# Reviewing a helical minibinder against an ESX-1 secretion-associated protein

The surface covered by the binder was a long, mostly helical face of an ESX-1 secretion-associated protein from Nocardioidaceae. It was largely nonpolar, with a tryptophan and several acidic side chains at one end and a loop toward the other. The 82-residue binder laid two helices along it.

Target sequence: MTMQAAFEALTSEASEWDDTSRALSDAATTVSGLQLSAAQFSFVCFMTGIDDSYAQARQHVEDVLTAGARETSQLADALREVRRDFESTDQQVVSEVQSVWIPE

Starting binder: SSLIEVLLDYLEEQADAPFDWLIEKIEEAYAEFIELDEEDEIDEEELELFEEELEIGFEEVERQREPVLDQFDEVRRIVDDR

Here is the predicted structure of the unmutated complex.
Amino acid sequence: MTMQAAFEALTSEASEWDDTSRALSDAATTVSGLQLSAAQFSFVCFMTGIDDSYAQARQHVEDVLTAGARETSQLADALREVRRDFESTDQQVVSEVQSVWIPE
Amino acid sequence: SSLIEVLLDYLEEQADAPFDWLIEKIEEAYAEFIELDEEDEIDEEELELFEEELEIGFEEVERQREPVLDQFDEVRRIVDDR
Repeated sequence: MTMQAAFEALTSEASEWDDTSRALSDAATTVSGLQLSAAQFSFVCFMTGIDDSYAQARQHVEDVLTAGARETSQLADALREVRRDFESTDQQVVSEVQSVWIPE
Repeated sequence: SSLIEVLLDYLEEQADAPFDWLIEKIEEAYAEFIELDEEDEIDEEELELFEEELEIGFEEVERQREPVLDQFDEVRRIVDDR
């Protein structure tokens, strides 16, 4: 695998994780809008606390999606740091070879 | 398979579990009303009414599950279309 191919693969992978993060964040926003009013639950469901339990369930799903968005974004950042480390090392090797190969 | 697919399967399972928990809560309420009928605290007509009202709750929980799980299909579609 060439160094350019490795850089391109890291960039593409980081972008894929970022796209996943953005999609999960959008999903969390959609879930946050799935509120139910007392009018949508029966009176018996309200009196037994099922409407409150639904609010807790929705919040948990929103938290799961938000956490997923955060973790995937952090992974994308980590991949970019790996790419930058490879780029820095590659530039150092190229510079050292050029200074030896092309005498002034 | 990519690690993204593994993550999405896990997150979907975690998002689905709260709806199973909600169904459990409805089943617990149902069991309580059955016990009240067995103790003659409510009559059969009252039990039937309470069951019908809990069924509204069950149907609403399942109706809300669908758009939540559909979000994972949308996420997979976006990721797979790259």

All structures and changes in binding described here came from computation, not measurement. Each candidate was made from the best design so far, called the template, and compared with it. Edited positions always belong to the binder.

## Leu7→Tyr and Pro18→Ala

This pair improved predicted affinity for the target. Leu7 had only grazed target Trp17 and Thr72, whereas tyrosine packed against both, reached Gly68 and hydrogen-bonded to Glu71. A ring tipped with a hydroxyl plausibly suited this nonpolar patch with an acidic rim. Ala18 kept only target Ala57 of proline's partners, although removing proline may have steadied the first helix. The two contributions could not be separated, and both edits entered the template.

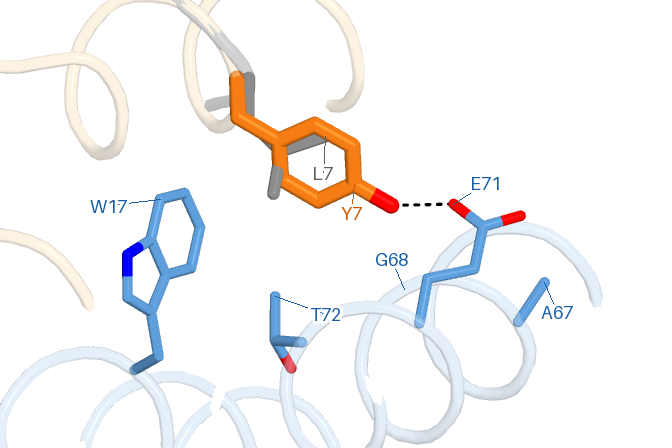
Leu7→Tyr beside target Trp17, Gly68, Glu71 and Thr72, with the old side chain gray, the new one orange and target residues blue. Only one of the repeated predictions is pictured each time, with dashes for its possible hydrogen bonds; a bond that most other predictions lack is treated as absent in the text.

## Ile4→Gly, Ala29→Gln, Val68→Trp and Val79→Leu

Of the template and this candidate, the better predicted binder was the template, by far. The candidate could not be placed reliably on the target. Glycine removed a side chain that had covered target Glu16, Trp17 and Thr20, while the other edits added bulk against Thr48, Val31 and Thr20. Lost packing or crowding could have been responsible.

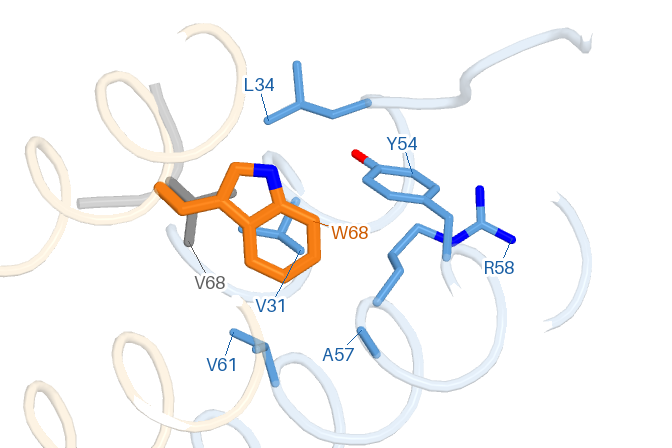
Val68→Trp near target Val31, Leu34, Tyr54 and Val61.

## Ile4→Tyr and Gln64→Ser

These edits left the binder's modelled hold much looser than the template's. Tyr4 retained target Trp17 but lost Glu16 and Thr20, suggesting a poor fit for a large ring. Ser64 gave up target Leu36 for packing and a hydrogen bond with Tyr54, so a new hydrogen bond was no guarantee of improvement.

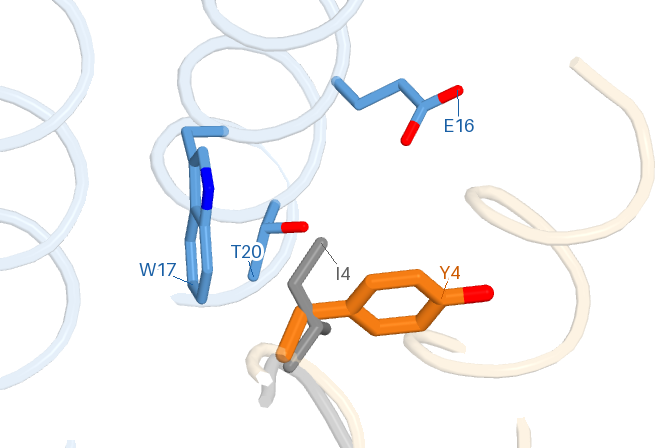
Ile4→Tyr beside target Glu16, Trp17 and Thr20.

## Trp21→Phe, Phe33→Trp, Leu54→Tyr and Val68→Leu

This set weakened predicted affinity. Trp21 had lain across target Ser53, Gln56 and Ala57, and Phe33 against Val44 and Thr48; neither replacement kept a steady contact. Tyr54 only brushed target Val44, while Leu68 added Leu34 to its contact with Val31. The losses at the two aromatic positions probably outweighed that gain.

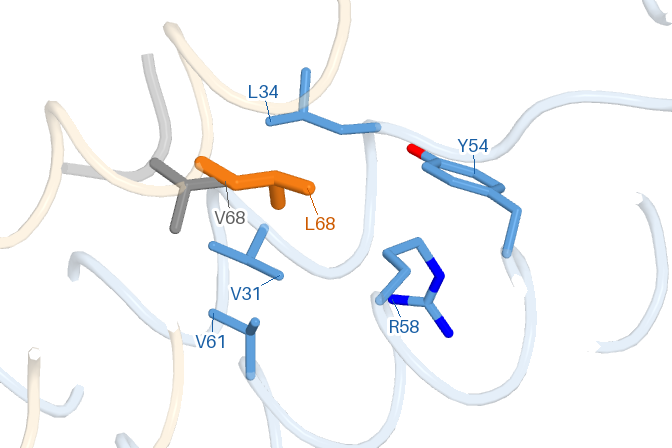
Val68→Leu near target Val31, Leu34 and Tyr54.

## Leu3→Phe, Glu60→Asp, Gln71→Arg and Phe72→Ala

Between this candidate and the template, the prediction strongly favored the template. No dependable binding arrangement emerged. The original residues had met target Trp17, Leu36, Ala27 and Thr30, and Leu65, respectively. Removing the Phe72 ring and bringing a charge toward target Ala27 were both plausible causes.

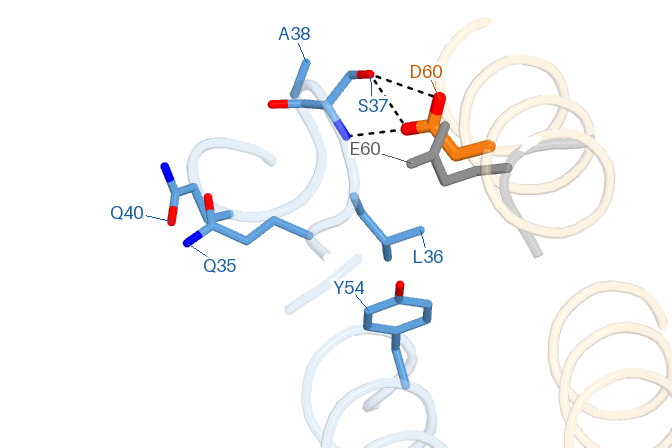
Glu60→Asp near target Leu36, Gln40 and Tyr54.

## Gln14→Leu and Glu53→Ile

The computed grip on the target stayed about as it was. Leu14 kept target Val64 and gained a backbone hydrogen bond to His60. Ile53 exchanged glutamate's hydrogen bond to target Ser42 for packing on Phe43 and Met47, while retaining Val44. Binder Phe33 and Phe50 lost that valine, however, so gains and losses may have cancelled. The template was kept.

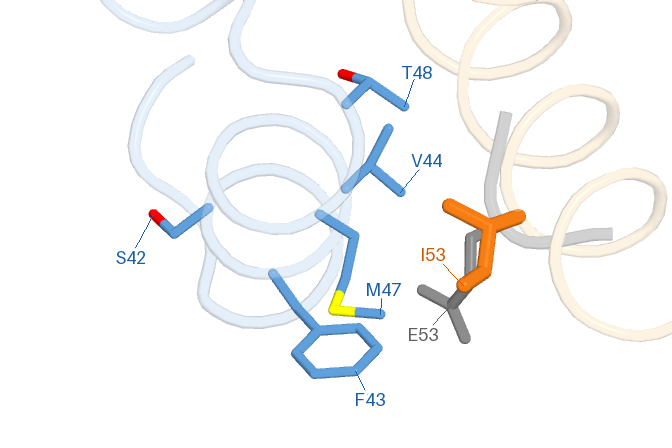
Glu53→Ile beside target Ser42, Phe43, Val44 and Met47.

## Val75→Lys and Arg82→Gln

Together these sharply reduced predicted affinity. Val75 had packed on target Ala23 and Leu24, but lysine kept only Ala23. Arg82 had formed a salt bridge with target Asp19 and a hydrogen bond to Ser15, and neutral glutamine made neither. The pair thus put a charge on a nonpolar patch and removed one from an acidic patch, both likely costs.

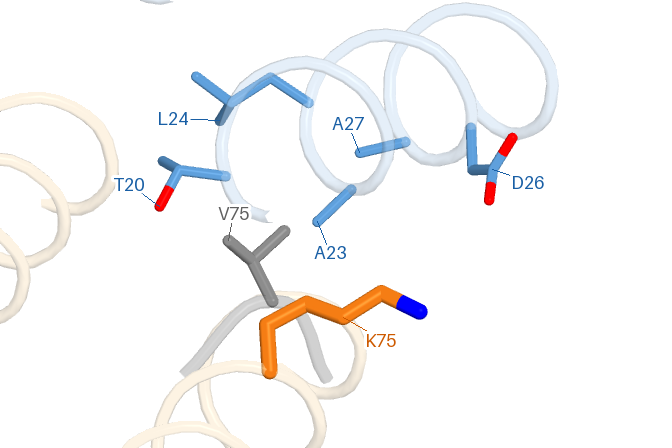
Val75→Lys beside target Thr20, Ala23, Leu24 and Ala27.

## Gln64→Ala and Arg82→Ile

Of the two designs, the template was expected to bind far better. Ala64 touched target Tyr54 in place of Leu36. Ile82 still packed on target Glu16 and Asp19 but could not pair with their charges. The binder also shifted on the target, so the effect may have reached beyond these sites.

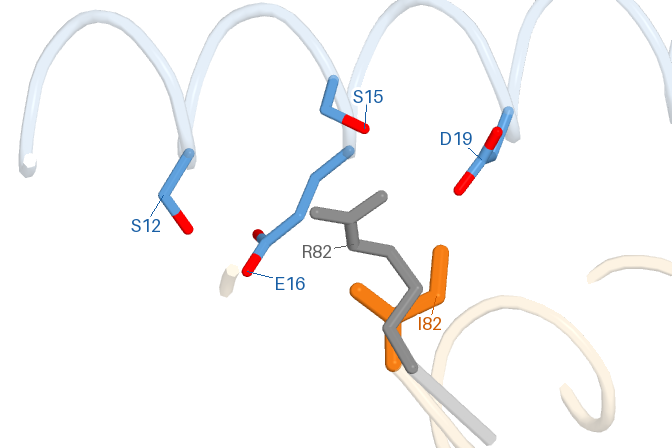
Arg82→Ile beside target Ser15, Glu16 and Asp19.

## Ile4→Thr and Gln71→Leu

These edits tightened the modelled hold. Threonine, branched like isoleucine, preserved packing on target Trp17 and Thr20 and added a hydrogen bond to Glu16. Leu71 met target Ala27 and Thr30 as glutamine had, presumably offering their methyl groups a better nonpolar match. Either could have supplied the gain, and both were carried forward.

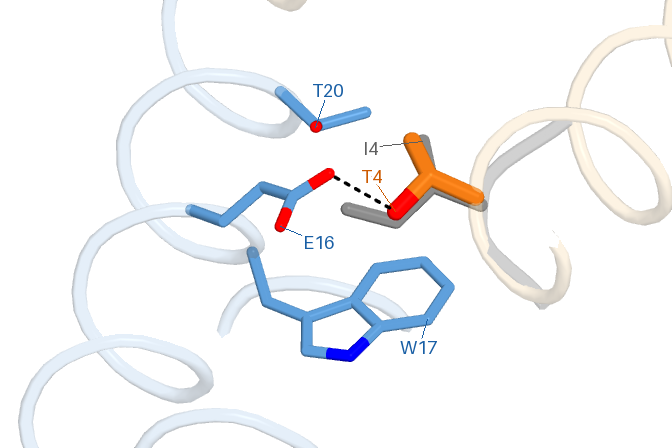
Ile4→Thr beside target Glu16, Trp17 and Thr20.

## Leu71→Met and Ile78→Leu

This pair greatly weakened predicted affinity, despite its conservative chemistry. Met71 kept target Ala27 and Thr30 and added Val31, while Leu78 drew back from Ala23. Binder Val75 lost target Leu24, and Arg82 lost Ser15. The end of the second helix may have been unsettled, but the contacts did not explain so large a drop.

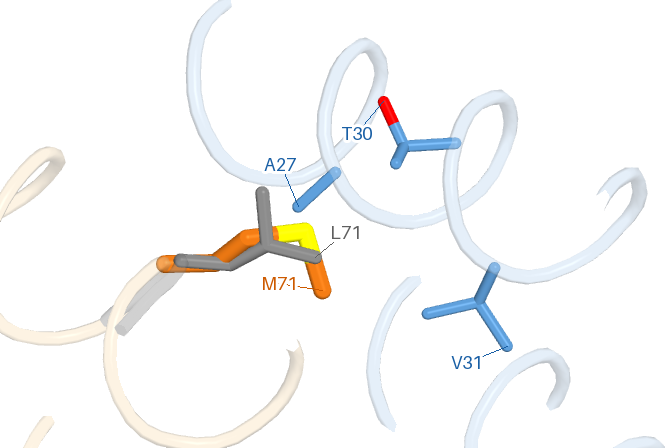
Leu71→Met beside target Ala27, Thr30 and Val31.

## Leu8→Phe and Arg82→Tyr

The template was much the better predicted binder of the two. Phe8 rested on target Thr20, where leucine had packed on Leu24. Tyr82 lacked arginine's salt bridge and only skimmed target Glu16. Binder Ser1 and Thr4 also lost their hydrogen bonds to that glutamate, and Tyr7 left target Trp17, suggesting that this whole end had loosened.

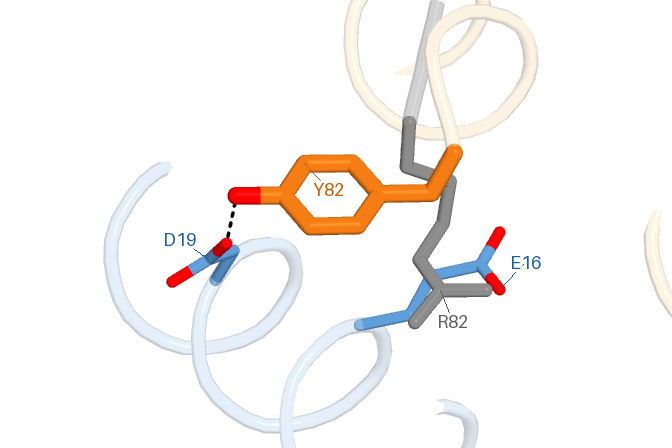
Arg82→Tyr near target Glu16 and Asp19, with the old binder laid onto the new pose.

## Tyr7→His, Gln14→Tyr, Ile26→Val and Gln64→Ser

This combination left the computed hold far looser. His7 kept target Trp17 but lost Gly68, Thr72 and the hydrogen bond to Glu71, probably because it lacked tyrosine's reach. Ser64 again gave up target Leu36. Tyr14 and Val26 retained their target partners, Val64 and Ile50, making the other edits the likelier causes.

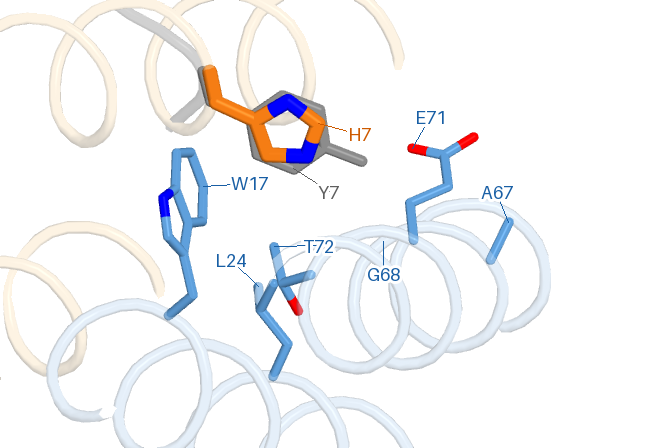
Tyr7→His beside target Trp17, Gly68, Glu71 and Thr72.

## Gln14→Leu and Phe72→Leu

Predicted affinity fell steeply with these edits, and the model found no convincing placement for the binder. Gln14 had packed on target Val64 and Phe72 on Leu65. Because Leu14 had been tolerated in an earlier candidate, suspicion fell on losing the Phe72 ring, though the background differed.

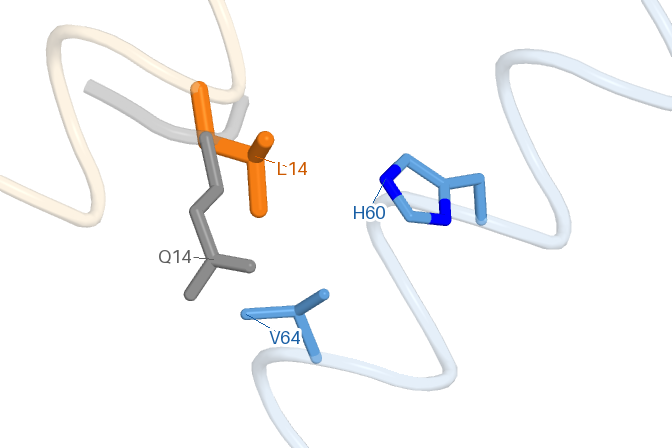
Gln14→Leu beside target His60 and Val64.

## Leu71→Asp and Ile78→Ala

Set against this candidate, the template was predicted to bind far better. The position of the edited binder was too uncertain to assign contacts. Aspartate put a negative charge where leucine had covered target Ala27 and Thr30, close to Asp26, which was probably unfavorable. Alanine also shortened the side chain that had met target Ala23.

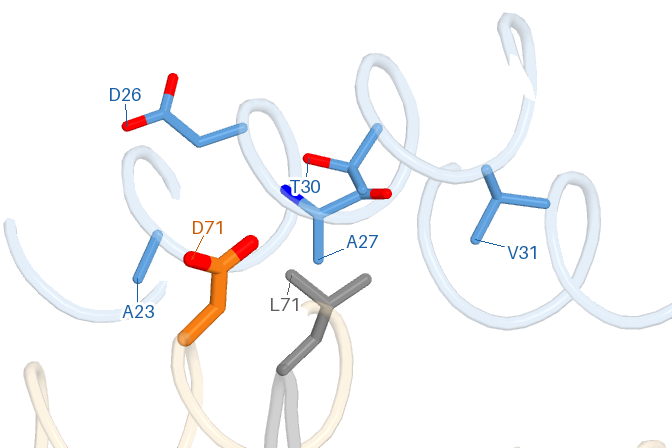
Leu71→Asp near target Asp26, Ala27 and Thr30.

## Phe50→Tyr, Glu60→Leu, Val75→Met and Ile78→Met

These edits made the modelled hold tighter. Met75 kept target Ala23 and Leu24 and extended to Ala27, plausibly filling that nonpolar patch better. Tyr50 stayed on target Val44, Leu60 kept Phe41 but lost Leu36, and Met78 made only slight contact with Ala23. Binder Gln64 gained a hydrogen bond to the backbone of target Leu34, while Arg82 lost Ser15 and its packing on Asp19. No edit could be credited alone, and all entered the template.

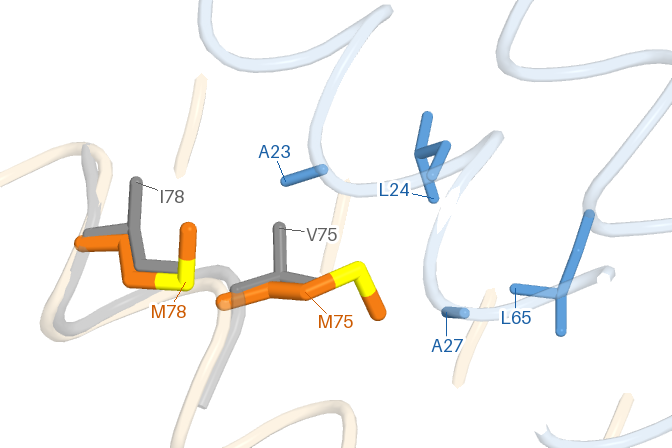
Val75→Met and Ile78→Met beside target Ala23, Leu24, Ala27 and Leu65.

## Leu3→Ile, Leu8→Asp, Leu11→Lys and Leu54→Val

This set markedly weakened predicted affinity. Asp8 and Lys11 both lost target Leu24, which the leucines had covered. Lysine gained a salt bridge with target Glu71 and a hydrogen bond to the backbone of Val64, apparently too little to repay placing charges in a nonpolar region. Ile3 stayed on target Trp17, while Val54 receded from Val44. The template was retained.

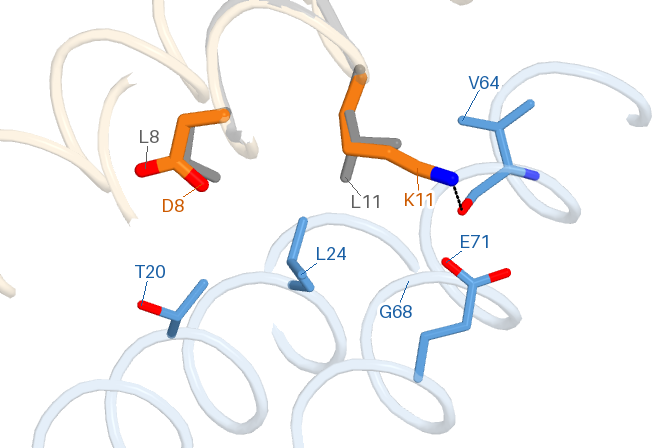
Leu11→Lys and Leu8→Asp near target Thr20, Leu24, Val64 and Glu71.

## What the predictions favored on this target

The best design carried Ile4→Thr, Leu7→Tyr, Pro18→Ala, Phe50→Tyr, Glu60→Leu, Gln71→Leu, Val75→Met and Ile78→Met. It was predicted to bind far better than the starting design, with a confidently modelled interface.

Final binder: SSLTEVYLDYLEEQADAAFDWLIEKIEEAYAEFIELDEEDEIDEEELELYEEELEIGFELVERQREPVLDLFDEMRRMVDDR

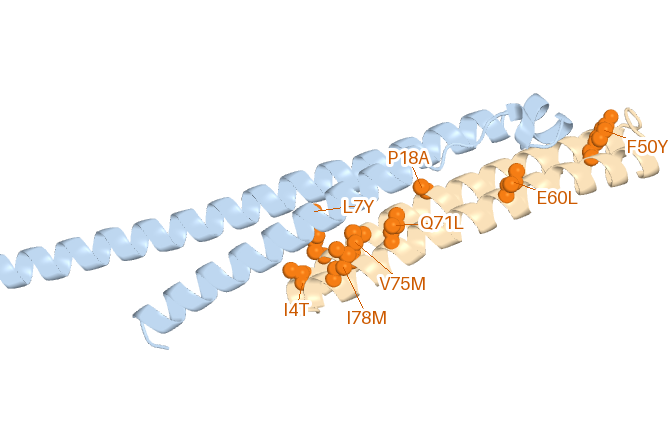
The final complex, with the target pale blue, the binder pale orange and side chains that differ from the start as orange spheres.

Because edits always came in groups, preferences at single positions remained inferences. Through the middle of the interface, the predictions favored nonpolar side chains: binder Leu8 and Leu11 on target Leu24, and binder Leu71 and Met75 across target Ala23, Leu24, Ala27 and Thr30. They also favored keeping the binder's rings, with Trp21 over target Ser53, Gln56 and Ala57, Phe33 on Val44 and Thr48, and Phe72 on Leu65.

Around the edges, they favored polar groups matched in reach and charge. Binder Thr4 offered a compact side chain beside target Glu16 and Trp17, and Tyr7 spanned target Trp17 to Glu71. Binder Gln64 hydrogen-bonded to target Tyr54 and the backbone of Leu34, while Arg82 faced the acidic end, finally pairing with target Glu16.

The predictions argued against charges at binder positions 8, 11, 71 and 75, glycine or a large ring at 4, shorter side chains at 7 and 64, and giving up Phe72 or Arg82.